Mutations in an antibody Fv against a LytR/AlgR family response regulator transcription factor from Enterococcus cecorum

Target sequence: MDEFVYFKVDDRYIEVHLVNKKDNFLILSRIKDLEQKFVELPFIRCHKSYIISLIQSEKITVTSASLSNQETIPVGRRFYPKL

Starting Fv, with heavy (H:) and light (L:) chains each numbered sequentially: VH: EVQLQQSGPELVQPGASVKISCKTSGYTSTSYKIHWVKQSHGKSLEWIGGIDFGDGETSYKQSFKDKATLTVDKSSSTAYMELNSLTSEDSAVYYCATSSFGYWGQGTLVTVSA VL: DILLTQSPAILSVSPGERVSFSCRASQSVSNNLHWFQQRINGSPRLLIEYASTLMSGIPSRFSGSGSGTDFTLTINSVESEDIADYYCQQLYSVPRTFGSGTKLEIK

Modelled complex:
Amino acid sequence: MDEFVYFKVDDRYIEVHLVNKKDNFLILSRIKDLEQKFVELPFIRCHKSYIISLIQSEKITVTSASLSNQETIPVGRRFYPKL
Amino acid sequence: EVQLQQSGPELVQPGASVKISCKTSGYTSTSYKIHWVKQSHGKSLEWIGGIDFGDGETSYKQSFKDKATLTVDKSSSTAYMELNSLTSEDSAVYYCATSSFGYWGQGTLVTVSA
Amino acid sequence: DILLTQSPAILSVSPGERVSFSCRASQSVSNNLHWFQQRINGSPRLLIEYASTLMSGIPSRFSGSGSGTDFTLTINSVESEDIADYYCQQLYSVPRTFGSGTKLEIK
Repeated sequence: MDEFVYFKVDDRYIEVHLVNKKDNFLILSRIKDLEQKFVELPFIRCHKSYIISLIQSEKITVTSASLSNQETIPVGRRFYPKL
Repeated sequence: EVQLQQSGPELVQPGASVKISCKTSGYTSTSYKIHWVKQSHGKSLEWIGGIDFGDGETSYKQSFKDKATLTVDKSSSTAYMELNSLTSEDSAVYYCATSSFGYWGQGTLVTVSA
Repeated sequence: DILLTQSPAILSVSPGERVSFSCRASQSVSNNLHWFQQRINGSPRLLIEYASTLMSGIPSRFSGSGSGTDFTLTINSVESEDIADYYCQQLYSVPRTFGSGTKLEIK
């Protein structure tokens, strides 16, 4: 679980982004299904197209999340209250 | 079914630029990526980079960062690749493809005349 | 960058023979190794995804195996329409990389 940083929608696939920024690959999944699998795990949906690791999150604002791999992920307005 | 239709062949002079288009259809989402691949005559396939239609995010192979520029036009569902400062080594067939590489364009031949 | 080494460069076989294509990765790509066919003047065609999953519409004589660093594409009984170049590709890491290819010839 510590190896995952964030998940991004790519059409019918999810891009899986790891702590090594070069390592990202596709899985066939919908973001809602992935969110459900992560119930009670340290992952949270922060945008219609993104799920982030709480372990790898360093700062979360109304518009963005800064991650330990130095990437910045958008935070959707509908999702911020849940964070 | 996803389909990718590329612009036609280009014959260009050294030092010029060329812009290749890749019109996408059959996607049910606005969040998808298009990738570009180079194939020189008699050589293997080389990934150039990719671009996300949703947010315009790009990634490039390091060797292409100063050669290629990827853009999208969401209103026409078209991805573009511009190649600058062309030399004979840029003569190749260029493909666009989906992220899974399950669907490919027909290829665009670029010939840089001596 | 993950280097994919394909061997041999050329396979020459008789119709009906079993043939195997090798692809070795310079580091583990898990099962993120994919196989393509390219006929003369054609675009690449995805045959096998995730090492062993046969794509819809691909003849059952094609199969794939392996994981980690060593992968094999097999044609159980070669047909004349199988004359093509075959490439492996990894989708585990950026940049995406392809092998140098193996040309299949029919004697």

All structures and binding effects described here are computed, and none has been measured.

Trial 1. With H:S29V and H:S99Y in place, predicted binding falls sharply. In the parent, H:S29 in CDR-H1 lies against target D11, and H:S99 in CDR-H3 hydrogen-bonds to target D10. The variant has no reliable modelled position on the target. Tyrosine may be too large to replace serine's short-range bond, although the valine could also be responsible. The starting design remains the parent.

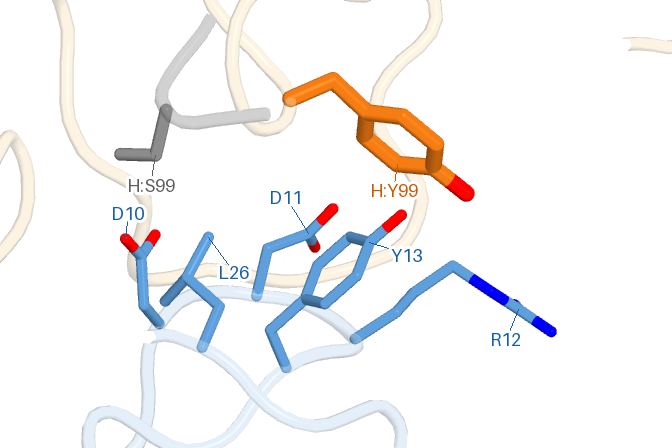
H:S99Y overlaid on the parent's pose near target D10, D11 and Y13, with the old side chain gray, the new one orange and target residues blue. Here and below, any dashes link polar atoms that lie close in one sampled model; the text follows the consensus of the predictions, so the two can differ.

Trial 2. For H:S31R with L:N32V, predicted binding goes up. In CDR-H1, H:R31 keeps serine's backbone hydrogen bond with target D11, adds packing on target V9 and Y50, and hydrogen-bonds to the latter, despite approaching the like charge of target K8. In CDR-L1, asparagine only grazed target F25, whereas nonpolar L:V32 packs against the ring. Either gain may offset the loss of H:K33 packing on target E15 and of the salt bridge from L:D1 to target K22. Both mutations are carried forward.

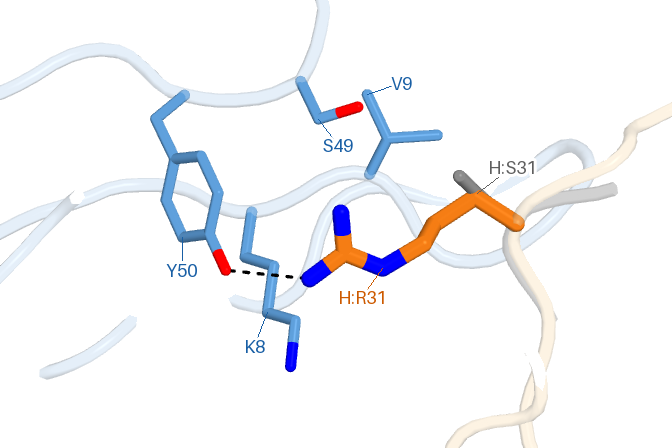
H:S31R beside target K8, V9, S49 and Y50.

Trial 3. For the H:R31H, L:R96L variant, binding is predicted to deteriorate greatly. No dependable complex emerges. Histidine lacks the reach of H:R31, and leucine cannot reproduce the hydrogen bonds from L:R96 in CDR-L3 to the backbone and side chain of target N24. Either loss could matter, and the parent is retained.

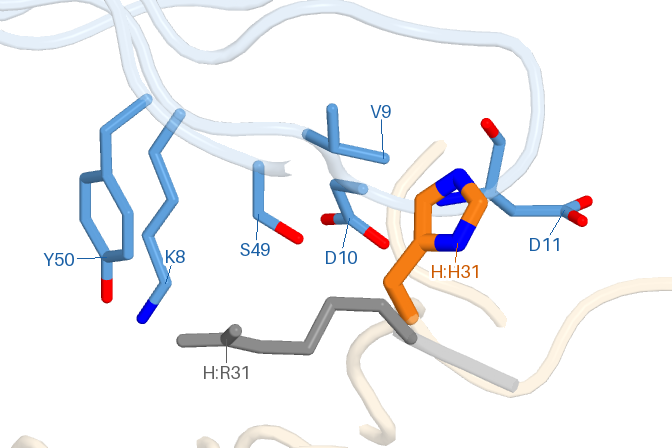
H:R31H overlaid on the parent's pose near target V9, D11 and Y50.

Trial 4. Judged against the parent, the variant with H:D55S, L:Y92F and L:V94T has a firmer predicted hold. In CDR-L3, L:F92 keeps tyrosine's packing on target D23 and F25 and its backbone bond with target N24, and adds target L18, a suitable partner for a nonpolar ring. L:T94 retains valine's backbone bond with target K22 and adds a second hydrogen bond to that backbone. In CDR-H2, H:D55 was only brushing target K8 and Y50, and serine makes no lasting contact.

Elsewhere, H:S29 leaves target D11, while H:R31 trades its bond to target Y50 for one to the K48 backbone and now lies near target R45 instead of K8. The CDR-L3 gains plausibly explain the result, though none is isolated. All three mutations are kept.

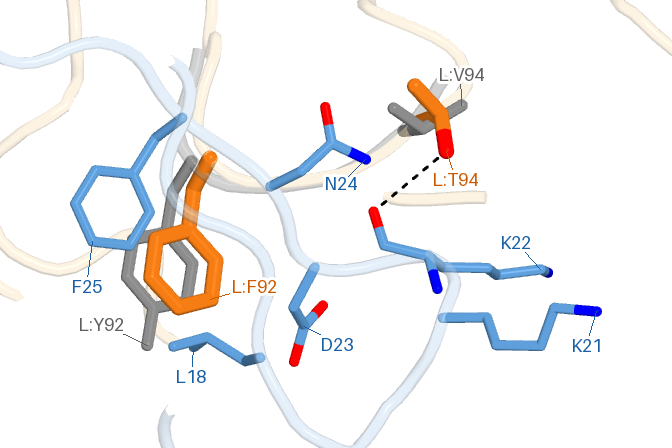
L:Y92F and L:V94T with target L18, K22, D23, N24 and F25.

Trial 5. With H:S100V and L:F92N in place, predicted binding drops steeply. The variant cannot be placed with confidence. Small, polar asparagine probably cannot cover target L18 and F25 as L:F92 does. Valine also adds bulk where H:S100 in CDR-H3 meets target Y13. Neither mutation is adopted.

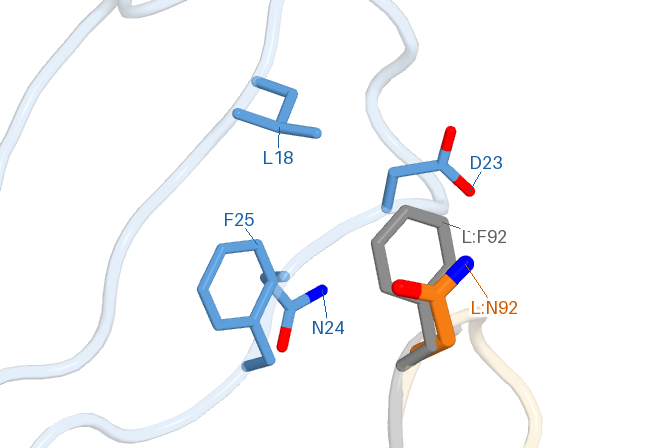
L:F92N overlaid on the parent's pose near target L18, D23 and F25.

Trial 6. For H:K33R with L:Y50W, expected binding goes far down. In the parent, H:K33 in CDR-H1 packs on target D10, bonds to it through the backbone and forms a salt bridge with target E15. L:Y50 in CDR-L2 hydrogen-bonds to the target L26 backbone. The variant's binding mode is uncertain, but arginine changes the shape of the charged group and tryptophan removes a hydroxyl, so either could disturb these bonds. The parent stands.

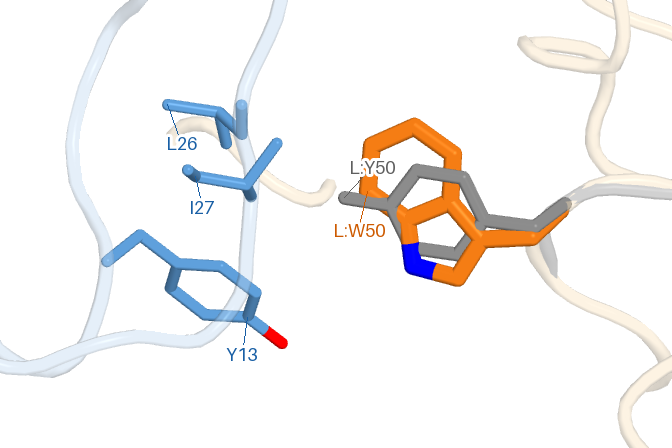
L:Y50W overlaid on the parent's pose near target Y13, L26 and I27.

Trial 7. For the H:R31H, H:D52E variant, binding probably deteriorates. H:H31 keeps only the backbone bond with target D11, losing target V9 and the K48 backbone. In CDR-H2, H:E52 preserves aspartate's salt bridge with target K8. H:E57 also pairs with that lysine, H:K33 moves near its like charge, and H:S29 regains target D11. Arginine's lost reach is the likelier cause, although the longer acid may contribute. Both mutations are discarded.

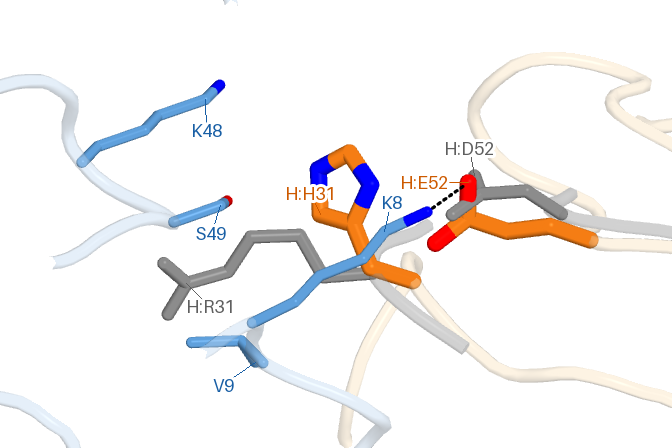
H:R31H and H:D52E with target K8, V9, K48 and S49.

Trial 8. Judged against the parent, the H:Y27F, H:Y32F variant's modelled hold is firmer. Both CDR-H1 rings pack on target D11 before and after, suggesting that their hydroxyls are dispensable. The only new contact is a hydrogen bond from L:T94 to target N24, so the local contacts do not explain the gain. This variant becomes the parent.

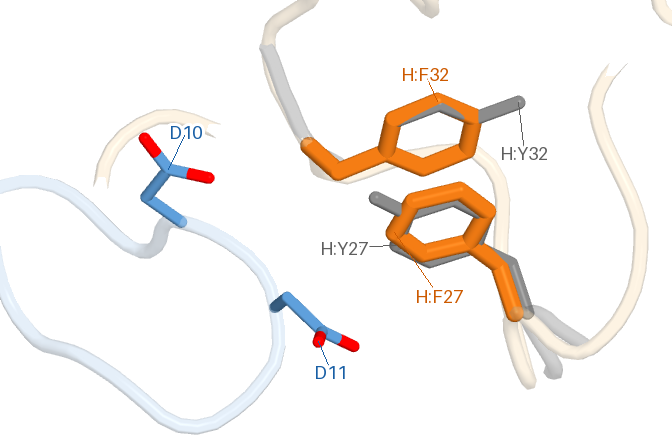
H:Y27F and H:Y32F beside target D10 and D11.

Trial 9. With L:V32W and L:F92H in place, predicted binding falls heavily. Both parent residues pack on target F25, and the variant yields no trustworthy complex. Tryptophan may crowd the space valine fills, while histidine offers a smaller, more polar ring to this hydrophobic patch. The parent is unchanged.

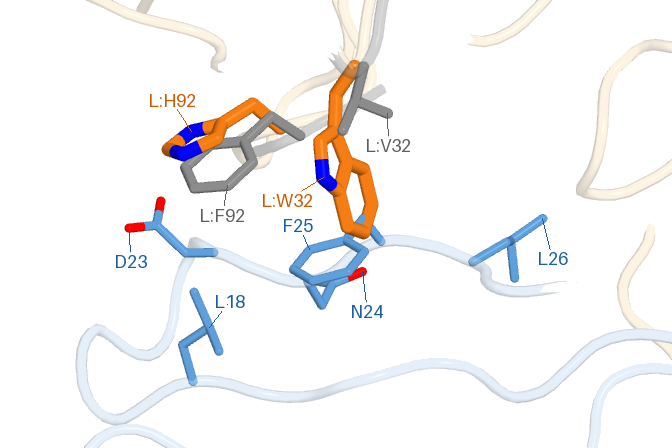
L:V32W and L:F92H overlaid on the parent's pose near target L18, N24 and F25.

Trial 10. For L:F92M with L:T94A, computed binding goes down substantially. Methionine still contacts target F25 but loses L18 and D23. Alanine loses threonine's hydrogen bond to target N24, and both positions keep their backbone bonds. L:R96 also loses both bonds to target N24, while H:K33 regains packing on target E15. The ring and hydroxyl may therefore help hold the wider CDR-L3 network together, and both are retained.

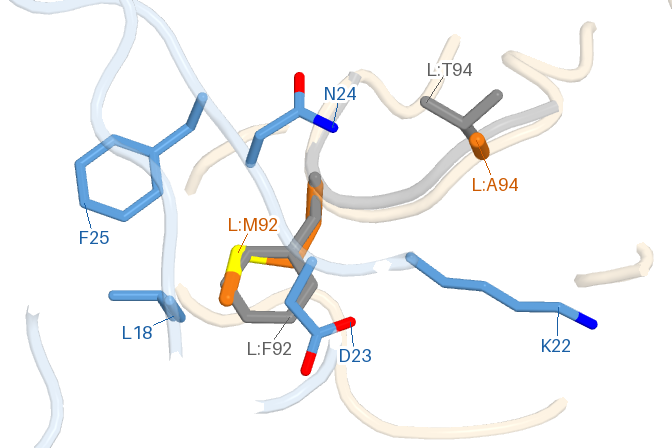
L:F92M and L:T94A with target L18, K22, D23, N24 and F25.

Trial 11. For the variant with H:R31N, L:F92W and L:S93G, binding is expected to deteriorate severely. Tryptophan keeps phenylalanine's contacts and adds a hydrogen bond to target D23. Glycine, however, gives up the bonds from L:S93 to target D23 and the K22 backbone, and may loosen CDR-L3. H:N31 keeps target V9 and D11 but bonds to target S49 instead of K48, and H:F32 leaves target D11. The serine's loss is a plausible cause, though not an isolated one. No mutation is kept.

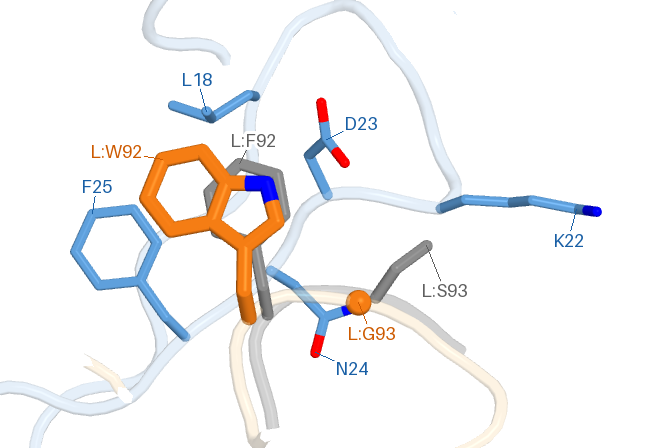
L:F92W and L:S93G with target L18, K22, D23, N24 and F25.

Trial 12. Judged against the parent, the variant with H:D52E, L:Y50D and L:T94V has a far looser predicted hold. Its placement is unreliable. H:E52 preserved the target K8 salt bridge in trial 7, and L:V94, though unable to make threonine's side-chain bond, was accommodated in the starting design. Suspicion thus falls mainly on L:D50, which is short, charged and poorly suited to replacing tyrosine's bond to the target L26 backbone. The parent stays.

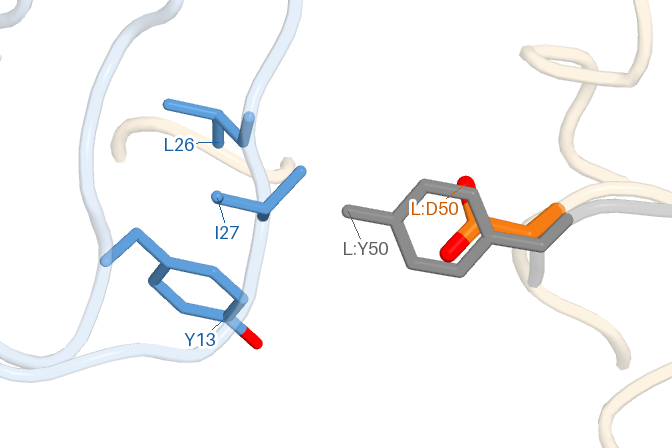
L:Y50D overlaid on the parent's pose near target Y13, L26 and I27.

Trial 13. With L:V32M, L:E49Y and L:R96L in place, predicted binding falls sharply. The modelled complex is too uncertain to interpret. Methionine lengthens the side chain facing target F25, and tyrosine adds bulk at a framework position that only skims target Y13. As in trial 3, leucine removes the L:R96 side chain that bonds to target N24, a possible shared cause. All three are dropped.

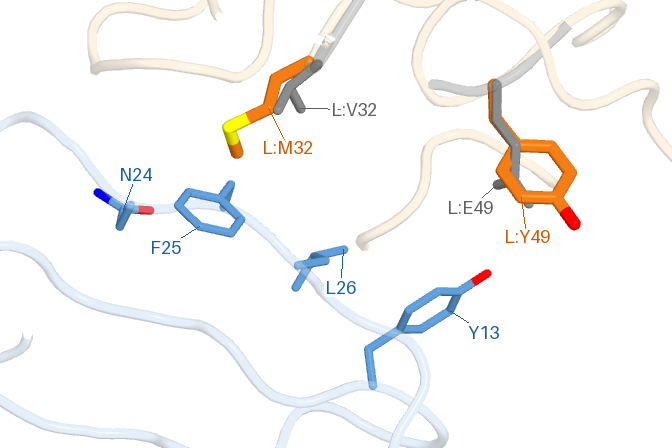
L:V32M and L:E49Y overlaid on the parent's pose near target Y13, F25 and L26.

Trial 14. For L:V32R with L:R96S, predicted binding goes down greatly. No credible binding mode is found. Arginine brings length and charge to valine's nonpolar contact with target F25, and serine is probably too short to make the bonds of L:R96 to target N24. The parent is retained.

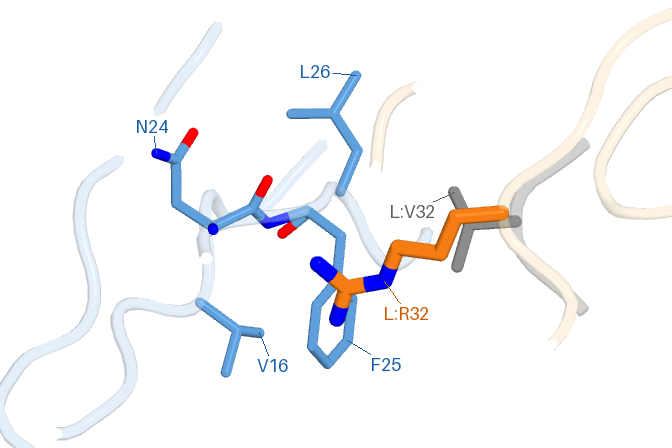
L:V32R overlaid on the parent's pose near target N24, F25 and L26.

Trial 15. For the H:S100V, L:S93Y variant, binding is predicted to deteriorate markedly. Valine keeps target Y13 and adds L26, L:Y50 gains packing on both, and L:E49 bonds to target Y13. L:Y93 packs on target K21 and D23 but loses both of serine's hydrogen bonds. L:V32 also leaves target F25, and L:F92 leaves target L18 and D23. The new contacts apparently cannot compensate for this disruption, and neither mutation is adopted.

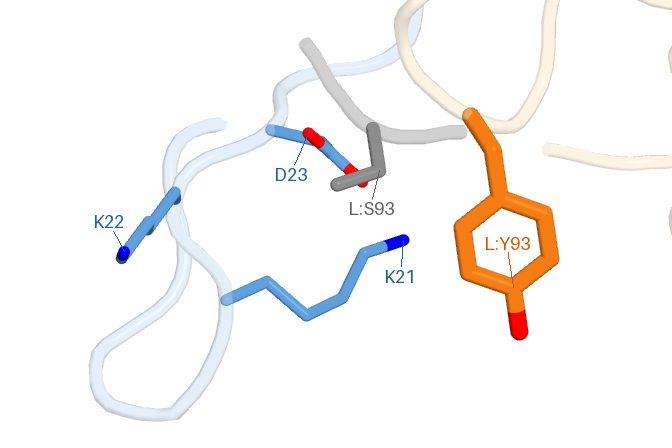
L:S93Y beside target K21, K22 and D23.

The best design overall is the trial 8 variant, which carries H:Y27F, H:S31R, H:Y32F, H:D55S, L:N32V, L:Y92F and L:V94T. It has a confidently modelled interface and far better predicted binding than the starting design.

Final sequence: VH: EVQLQQSGPELVQPGASVKISCKTSGFTSTRFKIHWVKQSHGKSLEWIGGIDFGSGETSYKQSFKDKATLTVDKSSSTAYMELNSLTSEDSAVYYCATSSFGYWGQGTLVTVSA VL: DILLTQSPAILSVSPGERVSFSCRASQSVSNVLHWFQQRINGSPRLLIEYASTLMSGIPSRFSGSGSGTDFTLTINSVESEDIADYYCQQLFSTPRTFGSGTKLEIK

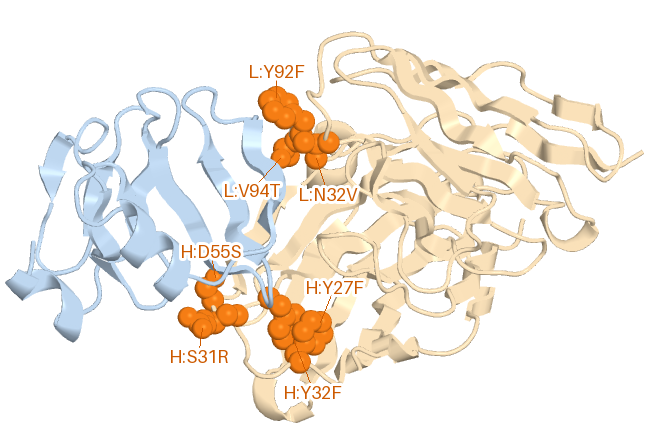
The final complex, with the target pale blue, the binder pale orange and side chains that differ from the start as orange spheres.

The predictions favor a binder that engages two regions of this target, although every trial combined mutations and single-position preferences remain inferences. Around target K8 to E15, they favor phenylalanines at H:27 and H:32 against D11, lysine at H:33 for D10 and E15, and aspartate at H:52 for K8. Serines at H:99 and H:100 meet target D10 and Y13, and a long arginine at H:31 reaches target V9 and the K48 backbone.

Around target K22 to L26, they favor compact valine at L:32 against F25 and phenylalanine at L:92 against F25 and L18. Serine at L:93, threonine at L:94 and arginine at L:96 supply hydrogen bonds to target K22, D23 and N24, and tyrosine at L:50 bonds to the L26 backbone. The predictions argue against shortening either arginine, enlarging L:V32 or the CDR-H3 serines, replacing L:Y50 or L:F92, and trading CDR-L3 hydrogen bonds for extra packing.